# Mutational analysis of a minibinder against a coiled coil protein

The target is a coiled coil domain-containing protein from Gemmatimonadota.

Target sequence: MDWKAKFQDVLTDLERERDELRVRMHLAKAEARDELAKLDEKLDELRFRAGAARTEAKSAMGEIGEAAGRLADEIREGYDRVRKTL

Starting binder sequence: SEEAYIIIMKEGLEILKEMIDTLKEIIIEQAKDKGKLSDSLLKKLDRIKKKASSILKEAKKTDDPDKLVDFLSKMVKLLKKAIDKL

Predicted complex (target, then binder):
Amino acid sequence: MDWKAKFQDVLTDLERERDELRVRMHLAKAEARDELAKLDEKLDELRFRAGAARTEAKSAMGEIGEAAGRLADEIREGYDRVRKTL
Amino acid sequence: SEEAYIIIMKEGLEILKEMIDTLKEIIIEQAKDKGKLSDSLLKKLDRIKKKASSILKEAKKTDDPDKLVDFLSKMVKLLKKAIDKL
């Protein structure tokens, strides 16, 4: 299995662990939950950048891939802004 | 590009190491609050932290994407071990 395929598998495994973390975060004090949420947001940004890198490598239509990646980033940033104001 | 993946994997390793450090602190505090802090738990958490630190140190020495993805896989497994103790 080439490293790009392994990387996608690792990202999938990471998403599973992030989901489990979110279930268990109710056990943490507020300050610790805020720190974990900040790190989780950075992983979301990383995931979108990884998607953009994959789209660029696969597509001769890189401009279409960048537009899709930019839209996904805008949606995530909008969601993050809502989360922070709650 | 391959360079984009290398940057992403190295940043991912740093973020995951920070998450493991934060989880260790939370697990210790929760165990103290419950009167369940033990030498066995401390040893397991210390081992997880030391392995995570070693992975990050070795990852900084290379740009080989095959090695970096293997490091990332190992770091996600360490994250899982930490979450399981939460």
């Amino acid at each position: 299995m080439d490293w790009k395929a392994k990387f996608q598998d690792v990202l999938t495994d990471l998403e599973r662990e992030r989901d489990e973390l979110r279930v268990r975060m109710h056990l943490a004090k507020a300050e610790a939950r805020d720190e974990l949420a900040k790190l989780d947001e950075k992983l979301d940004e990383l995931r979108f950048r990884a998607g953009a890198a994959r789209t660029e490598a696969k597509s001769a239509m890189g401009e279409i891939g960048e537009a899709a990646g930019r839209l996904a980033d805008e949606i995530r940033e909008g969601y993050d802004r809502v989360r922070k104001t709650l | 590009s391959e360079e984009a993946y290398i940057i992403i994997m190295k940043e991912g390793l740093e973020i995951l190491k920070e998450m493991i450090d934060t989880l260790k602190e939370i697990i210790i505090e929760q165990a103290k609050d419950k009167g369940k802090l033990s030498d066995s738990l401390l040893k397991k958490l210390d081992r997880i932290k030391k392995k995570a630190s070693s992975i990050l140190k070795e990852a900084k020495k290379t740009d080989d994407p095959d090695k970096l993805v293997d490091f990332l896989s190992k770091m996600v497994k360490l994250l899982k071990k930490a979450i399981d103790k939460l």

All structures and binding outcomes described here are computational predictions, not measurements.

## 1. Binder Met9, Ile26 and Asp84

The starting binder serves as the initial reference. The first variant has leucine in place of Met9, phenylalanine in place of Ile26 and asparagine in place of Asp84. In the reference, Met9 lies against target Trp3 and Phe7, Ile26 meets target Ala32 and Leu36, and the Asp84 backbone hydrogen-bonds to target Arg24.

The calculation strongly disfavors the variant. It yields no reliable binding arrangement, so contacts cannot explain the loss. A rigid ring may be too bulky at position 26, but none of the mutations is tested alone.

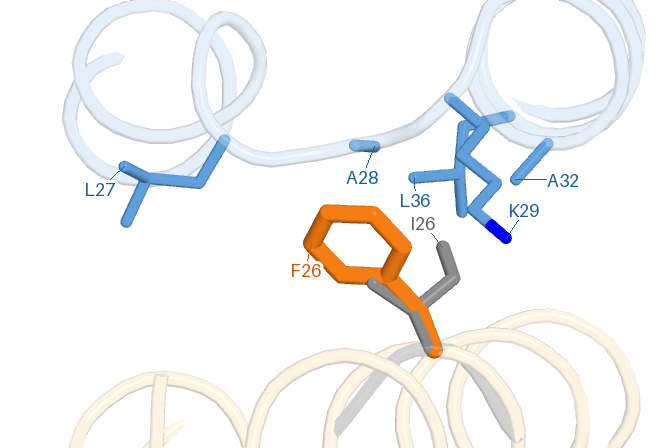
Phenylalanine (orange) in place of binder Ile26 (gray), overlaid on the reference pose, with target Leu27, Ala28, Lys29, Ala32 and Leu36 in blue. Dashes in these pictures mark polar contacts in a single prediction; the discussion ignores those that don't recur across predictions.

## 2. Binder Leu16 and Glu29

This variant carries tyrosine in place of both Leu16, which contacts target Leu14 and Leu43, and Glu29, which forms a salt bridge with target Lys29.

Predicted affinity decreases sharply. The binder shifts: Tyr16 meets target Leu14 and Leu46, Tyr29 only grazes target Glu31, and binder Tyr5 and Ile8 lose part of their packing. Crowding among the leucines, loss of the charge pair, or both may be responsible.

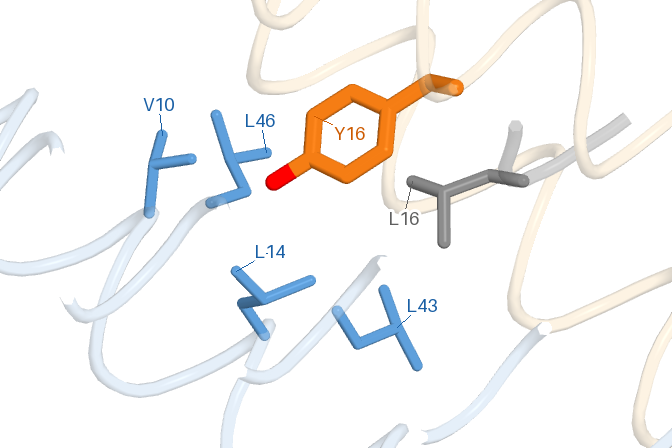
Tyrosine in place of binder Leu16, with target Val10, Leu14, Leu43 and Leu46.

## 3. Binder Asp70 and Lys80

The third helix receives isoleucine in place of Asp70 and arginine in place of Lys80. Asp70 forms a salt bridge with target Lys6, and Lys80 rests against target Glu17.

Predicted affinity is essentially unchanged, and the reference is retained. Ile70 and binder Asp66 now touch target Met1, while Arg80 stays against target Glu17. The new packing may compensate for the lost salt bridge, or that bridge may contribute little.

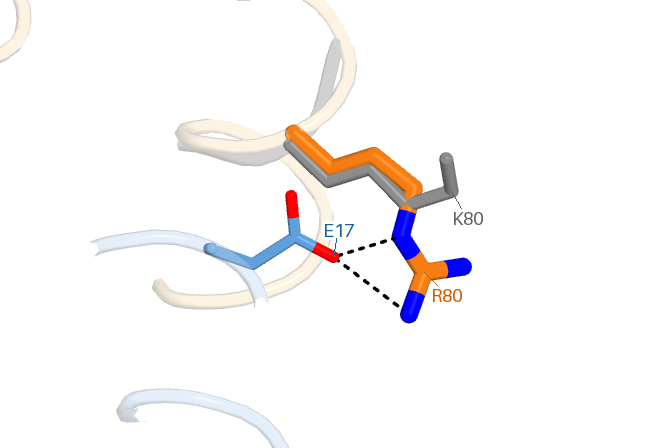
Arginine in place of binder Lys80, with target Glu17.

## 4. Binder Gly12

The single mutation is tyrosine in place of Gly12, a first-helix residue in marginal contact with target Leu46.

The calculation has no clear preference, so the reference stands. Tyr12 reaches target Phe7, Leu11, Leu14, Leu43 and Leu46 and hydrogen-bonds to the backbone of target Arg47. Target Leu46 also exchanges its contact with binder Ile8 for one with Glu11. There is evidently room for a ring, although the cost of accommodating it may offset the added packing.

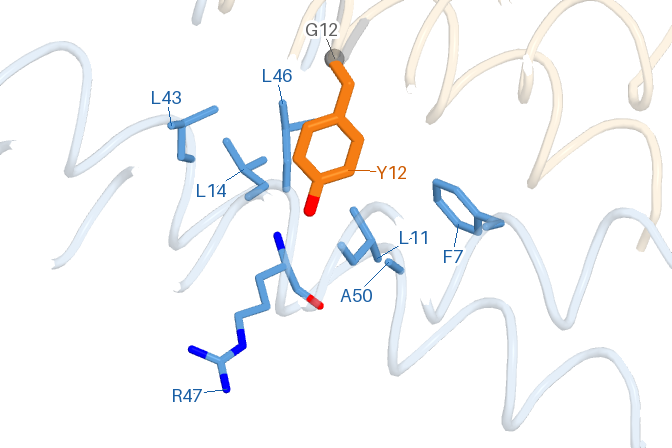
Tyrosine in place of binder Gly12, with the earlier binder overlaid on the new pose, among target Phe7, Leu11, Leu14, Leu43, Leu46 and Arg47.

## 5. Binder Glu2 and Leu72

Arginine in place of Glu2 is paired with tyrosine in place of Leu72. Glu2 touches target Trp3, and Leu72 sits against target Phe7 and Val10.

The pair is strongly disfavored by the calculation. Both new residues keep those partners, but the binder moves, losing the salt bridge from its Glu11 to target Arg49 and some packing on target Leu43 and Leu46. A larger, hydroxyl-bearing ring at position 72 may wedge the helices apart, though an effect of Arg2 cannot be excluded.

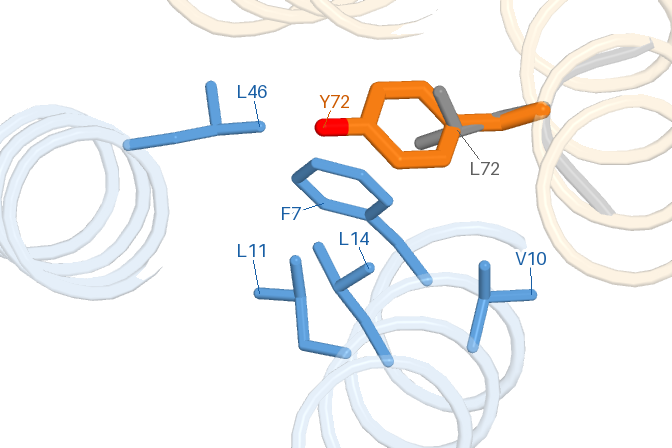
Tyrosine in place of binder Leu72, with the earlier binder overlaid on the new pose, near target Phe7, Val10, Leu11, Leu14 and Leu46.

## 6. Binder Ile15

This variant has threonine in place of Ile15, which lies against target Leu39, Lys42 and Leu43.

Predicted affinity holds steady, leaving the reference as it is. Thr15 keeps target Lys42 and Leu43 as neighbors but loses Leu39. Threonine is branched like isoleucine and probably preserves enough of its shape, despite being smaller and more polar.

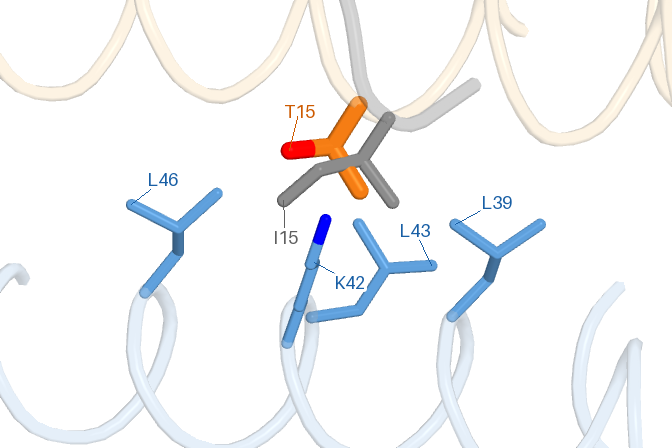
Threonine in place of binder Ile15, with target Leu39, Lys42, Leu43 and Leu46.

## 7. Binder Ile8

Here the binder has tyrosine in place of Ile8, whose side chain fits against target Leu46, Arg49 and Ala50.

A large decrease in predicted affinity follows. Tyr8 meets target Ala53 instead, and the binder is displaced. Its Glu11 loses the salt bridge to target Arg49, and its Ile15 leaves target Lys42 and Leu43. Because this is the only mutation, the loss traces to position 8, where the space appears too shallow for a long aromatic side chain.

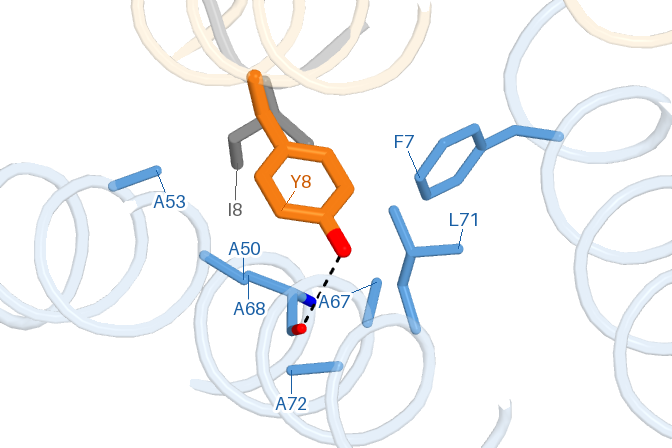
Tyrosine in place of binder Ile8, with the earlier binder overlaid on the new pose and target residues including Phe7, Ala50 and Ala53.

## 8. Binder Ile26

The mutation is methionine in place of Ile26, a neighbor of target Ala32 and Leu36.

The calculation neither favors nor disfavors it, and it is not carried forward. Met26 keeps both partners and also reaches target Ala28. Its flexible chain probably adapts to this surface, but extra nonpolar contact here seems to offer little.

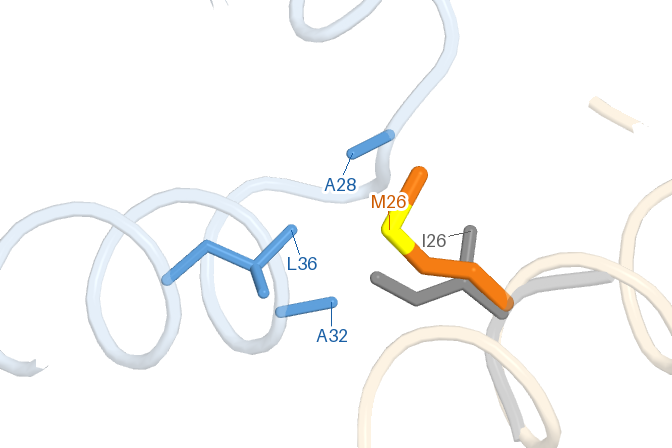
Methionine in place of binder Ile26, with target Ala28, Ala32 and Leu36.

## 9. Binder Gly12, Ile15 and Leu79

This variant combines tyrosine in place of Gly12, threonine in place of Ile15 and phenylalanine in place of Leu79. In the reference, Gly12 scarcely reaches target Leu46, Ile15 contacts target Leu39, Lys42 and Leu43, and Leu79 only brushes target Leu14 and Glu17.

Predicted affinity increases, and the variant becomes the reference. Tyr12 makes the same contacts as in variant 4, Thr15 keeps the partners of isoleucine, and Phe79 settles against target Leu14, Glu17 and Leu21. Since the first two mutations are neutral separately, a plausible explanation is that Phe79 fills space that leucine leaves open. It is not tested alone, however, and the gain may require the combination.

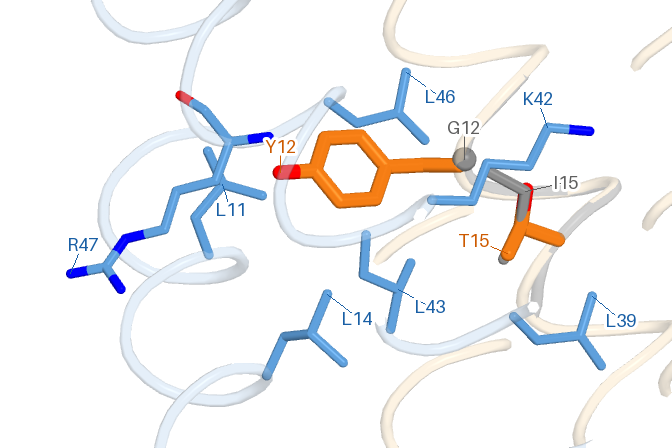
Tyrosine in place of binder Gly12 and threonine in place of Ile15, with target Leu11, Leu14, Leu39, Lys42, Leu43, Leu46 and Arg47.

## 10. Binder Tyr12, Glu25 and Asp66

The mutations are alanine in place of Tyr12, lysine in place of Glu25 and asparagine in place of Asp66. Tyr12 sits among target Phe7 and the nearby leucines, Glu25 lies near the like-charged target Glu35, and Asp66 touches target Trp3.

There is no appreciable change in predicted affinity, so the reference keeps Tyr12. Ala12 only skims target Leu43 and Leu46, Lys25 has no lasting partner, and Asn66 stays on target Trp3. Binder Ile8 regains target Leu46. Either the tyrosine contributes less than its contacts suggest, or relief of repulsion at position 25 masks its loss.

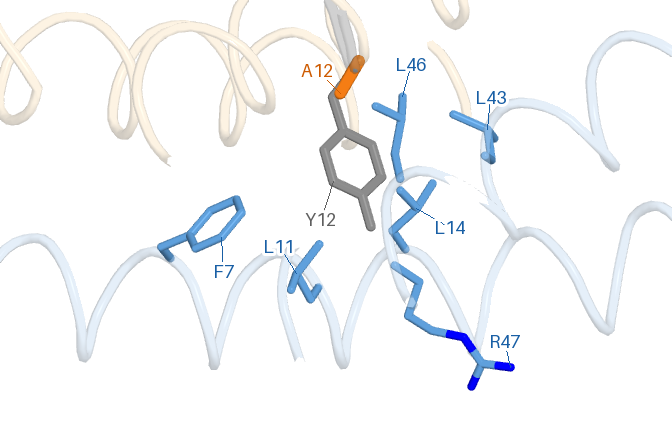
Alanine in place of binder Tyr12, with target Phe7, Leu11, Leu14, Leu43, Leu46 and Arg47.

## 11. Binder Thr22 and Leu23

This variant has isoleucine in place of both Thr22 and Leu23. Thr22 contacts target Glu35 and Leu36, and Leu23 also rests on that leucine.

The calculation favors the pair, which is carried into a new reference. Ile22 keeps the partners of threonine, while Ile23 spans target Leu21 and Leu36. Elsewhere, binder Val76 gains target Val10, and a salt bridge from binder Asp33 to target Lys29 is lost. Better nonpolar coverage around target Leu36 is the likely benefit, although the two mutations cannot be separated.

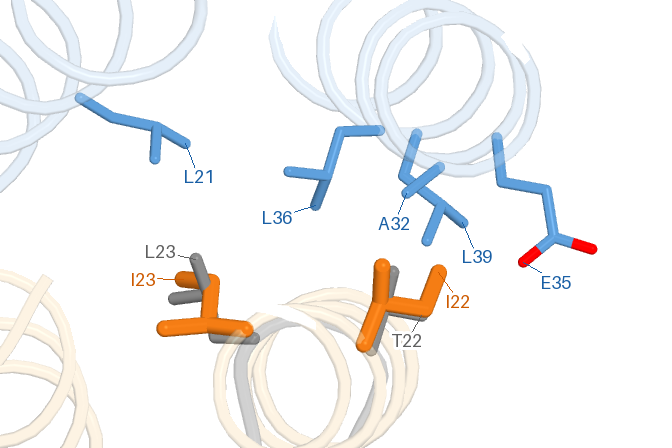
Isoleucine in place of binder Thr22 and Leu23, with target Leu21, Ala32, Glu35, Leu36 and Leu39.

## 12. Binder Glu11, Leu16 and Pro65

The binder receives glutamine in place of Glu11, glycine in place of Leu16 and lysine in place of Pro65. Glu11 forms salt bridges with target Lys42 and Arg49 and touches target Leu46. Leu16 contacts target Leu14 and Leu43, and Pro65 meets target Trp3.

Predicted affinity decreases. Gln11 keeps target Leu46 and hydrogen-bonds to target Arg49, but the salt bridges are gone. Gly16 makes no sustained contact, and Lys65 remains on target Trp3. Lost charge pairing and an emptied hydrophobic site are both plausible causes, and glycine may also weaken the helix.

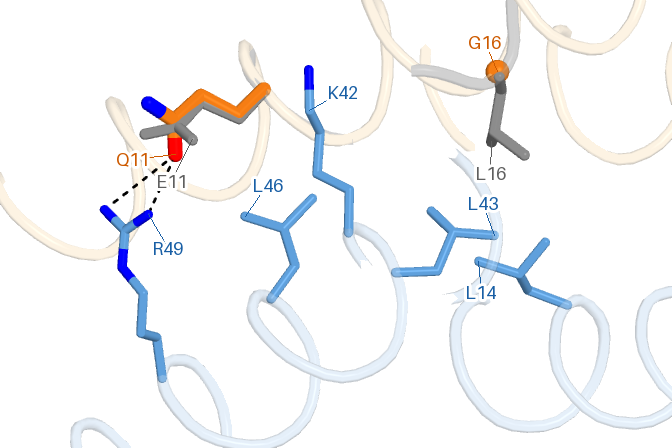
Glutamine in place of binder Glu11 and glycine in place of Leu16, with target Leu14, Lys42, Leu43, Leu46 and Arg49.

## 13. Binder Ile8, Glu29 and Phe79

Arginine in place of both Ile8 and Glu29 accompanies methionine in place of Phe79. Ile8 lies against target Arg49 and Ala50, Glu29 pairs with target Lys29, and Phe79 covers target Leu14, Glu17 and Leu21.

This combination is heavily disfavored by the calculation. In an altered pose, Arg8 meets target Phe7, Arg29 reaches the target's terminal Leu86, and Met79 lacks the contact with target Leu21. Both arginines introduce positive charge at sites that face basic target residues in the reference, so repulsion may drive the movement. Removal of the Phe79 ring may also contribute.

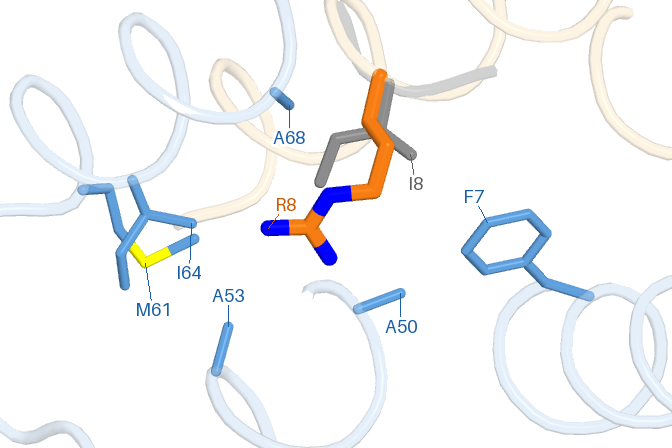
Arginine in place of binder Ile8, with the earlier binder overlaid on the new pose, near target Phe7, Ala50, Ala53, Met61, Ile64 and Ala68.

## 14. Binder Lys57

The second helix carries serine in place of Lys57, which has no persistent contact with the target.

Predicted affinity stays about level, and the reference is kept. Ser57 likewise finds no partner, consistent with a position outside the interface.

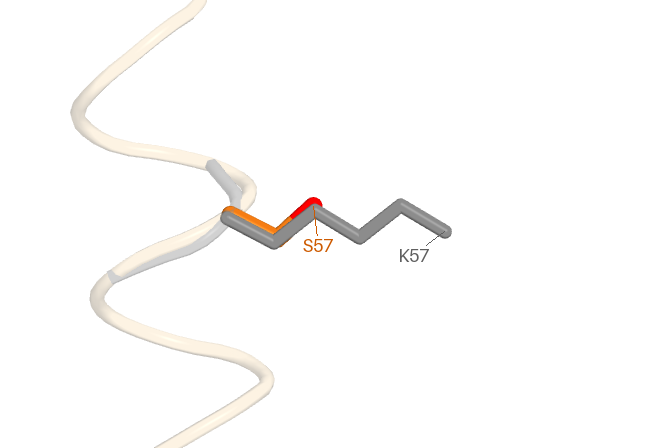
Serine in place of binder Lys57, with no target residue near enough to be shown.

## 15. Binder Asp84

This variant has lysine in place of Asp84, which lies near the like-charged target Glu17 and hydrogen-bonds through its backbone to target Arg24.

The calculation is indifferent to the mutation, and Asp84 remains in the reference. Lys84 removes the close approach of negative charges and keeps the backbone bond. The repulsion is probably weak, and a backbone interaction need not depend on the side chain.

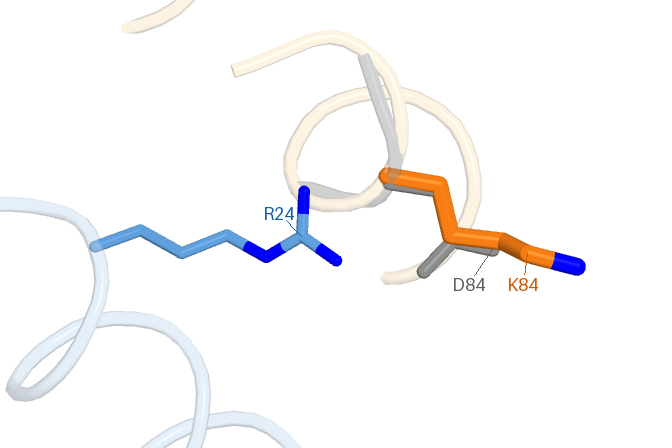
Lysine in place of binder Asp84, with target Arg24.

## 16. Binder Glu18

The mutation is tyrosine in place of Glu18, which leans on target Leu39.

Little changes in predicted affinity, and the reference stands. Tyr18 touches the same leucine and gains no other partner, suggesting a tolerant position at the edge of the interface.

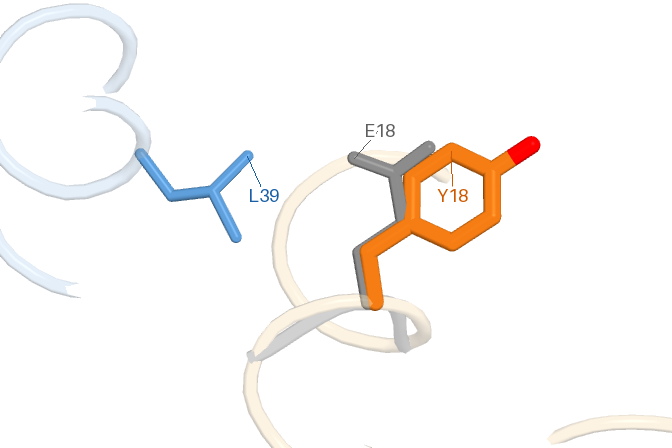
Tyrosine in place of binder Glu18, with target Leu39.

## 17. Binder Ile26

Here the binder has serine in place of Ile26, which in the current reference contacts target Ala28, Ala32 and Leu36.

Predicted affinity increases, making this variant the reference. Ser26 itself only grazes the two alanines, but its neighbors gain contacts: Ile22 with target Ala32, Gln30 with target Leu27, and Asp33 through a restored salt bridge with target Lys29. A small residue may let this end of the helix settle closer to the target's loop. That reading fits the neutral result with flexible methionine and the loss in the phenylalanine-containing variant, though both arise from the starting binder.

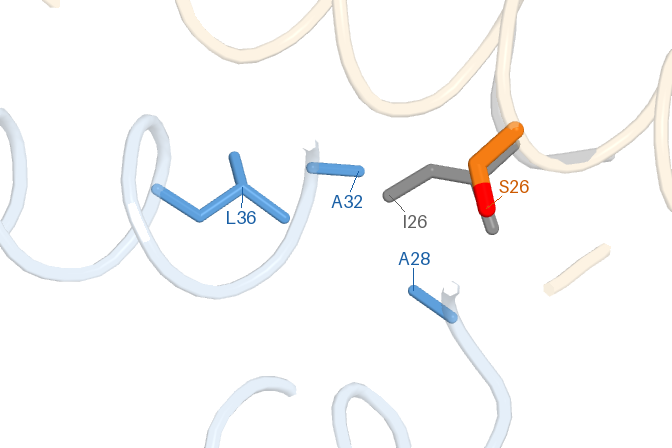
Serine in place of binder Ile26, with target Ala28, Ala32 and Leu36.

## 18. Binder Leu16

This variant has isoleucine in place of Leu16, which sits against target Leu14 and Leu43.

Predicted affinity is about the same, and the reference is retained. Ile16 keeps only target Leu14, and the distant salt bridge from binder Asp70 to target Lys6 disappears. An aliphatic residue of similar size seems sufficient, whereas the variants containing tyrosine or glycine here are disfavored.

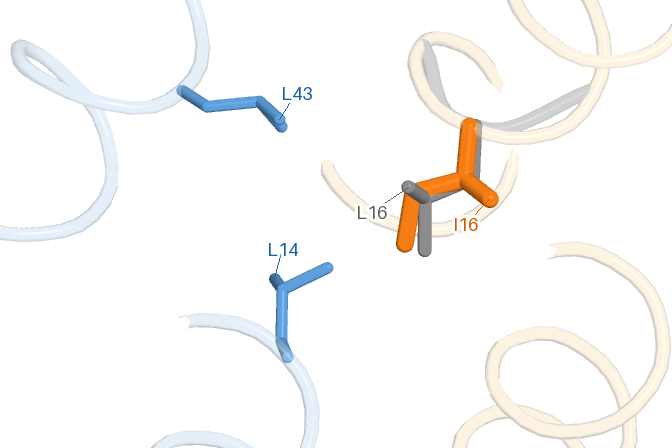
Isoleucine in place of binder Leu16, with target Leu14 and Leu43.

## The resulting design and the target's preferences

Variant 17 is the best overall, with a large increase in predicted affinity over the starting binder and a confidently modelled interface. It differs from the start by Tyr12, Thr15, Ile22, Ile23, Ser26 and Phe79.

Final binder sequence: SEEAYIIIMKEYLETLKEMIDIIKESIIEQAKDKGKLSDSLLKKLDRIKKKASSILKEAKKTDDPDKLVDFLSKMVKLFKKAIDKL

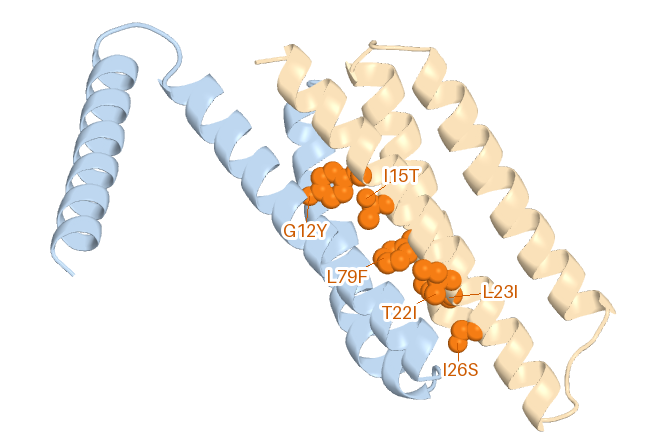
The final complex, with the target in pale blue, the binder in pale orange and the side chains that differ from the start as orange spheres.

The predictions favor a binder whose first and third helices present a closely fitted, largely nonpolar face. Binder Tyr5, Met9, Val69 and Leu72 cover the region around target Trp3 and Phe7, while Leu16 and Met19 meet the target's central leucines. Isoleucines at binder positions 22 and 23 are favored as a pair, and phenylalanine at 79 together with Tyr12 and Thr15, although position 12 also tolerates a small residue. At position 26, small serine is preferred to isoleucine. Around this face, acidic side chains complement the target's charges, with binder Glu11 facing target Lys42 and Arg49, and binder Glu29 and Asp33 facing target Lys29. The mutations tried at binder positions 18, 57, 70, 80 and, singly, 84 make little difference.

The predictions argue most directly against tyrosine at binder position 8, where compact isoleucine is preferred. With less certainty, because the mutations occur in combination, they also disfavor aromatic rings at 16, 26 and 72, glycine at 16, arginine at 8, and loss of the negative charge at 11 or 29.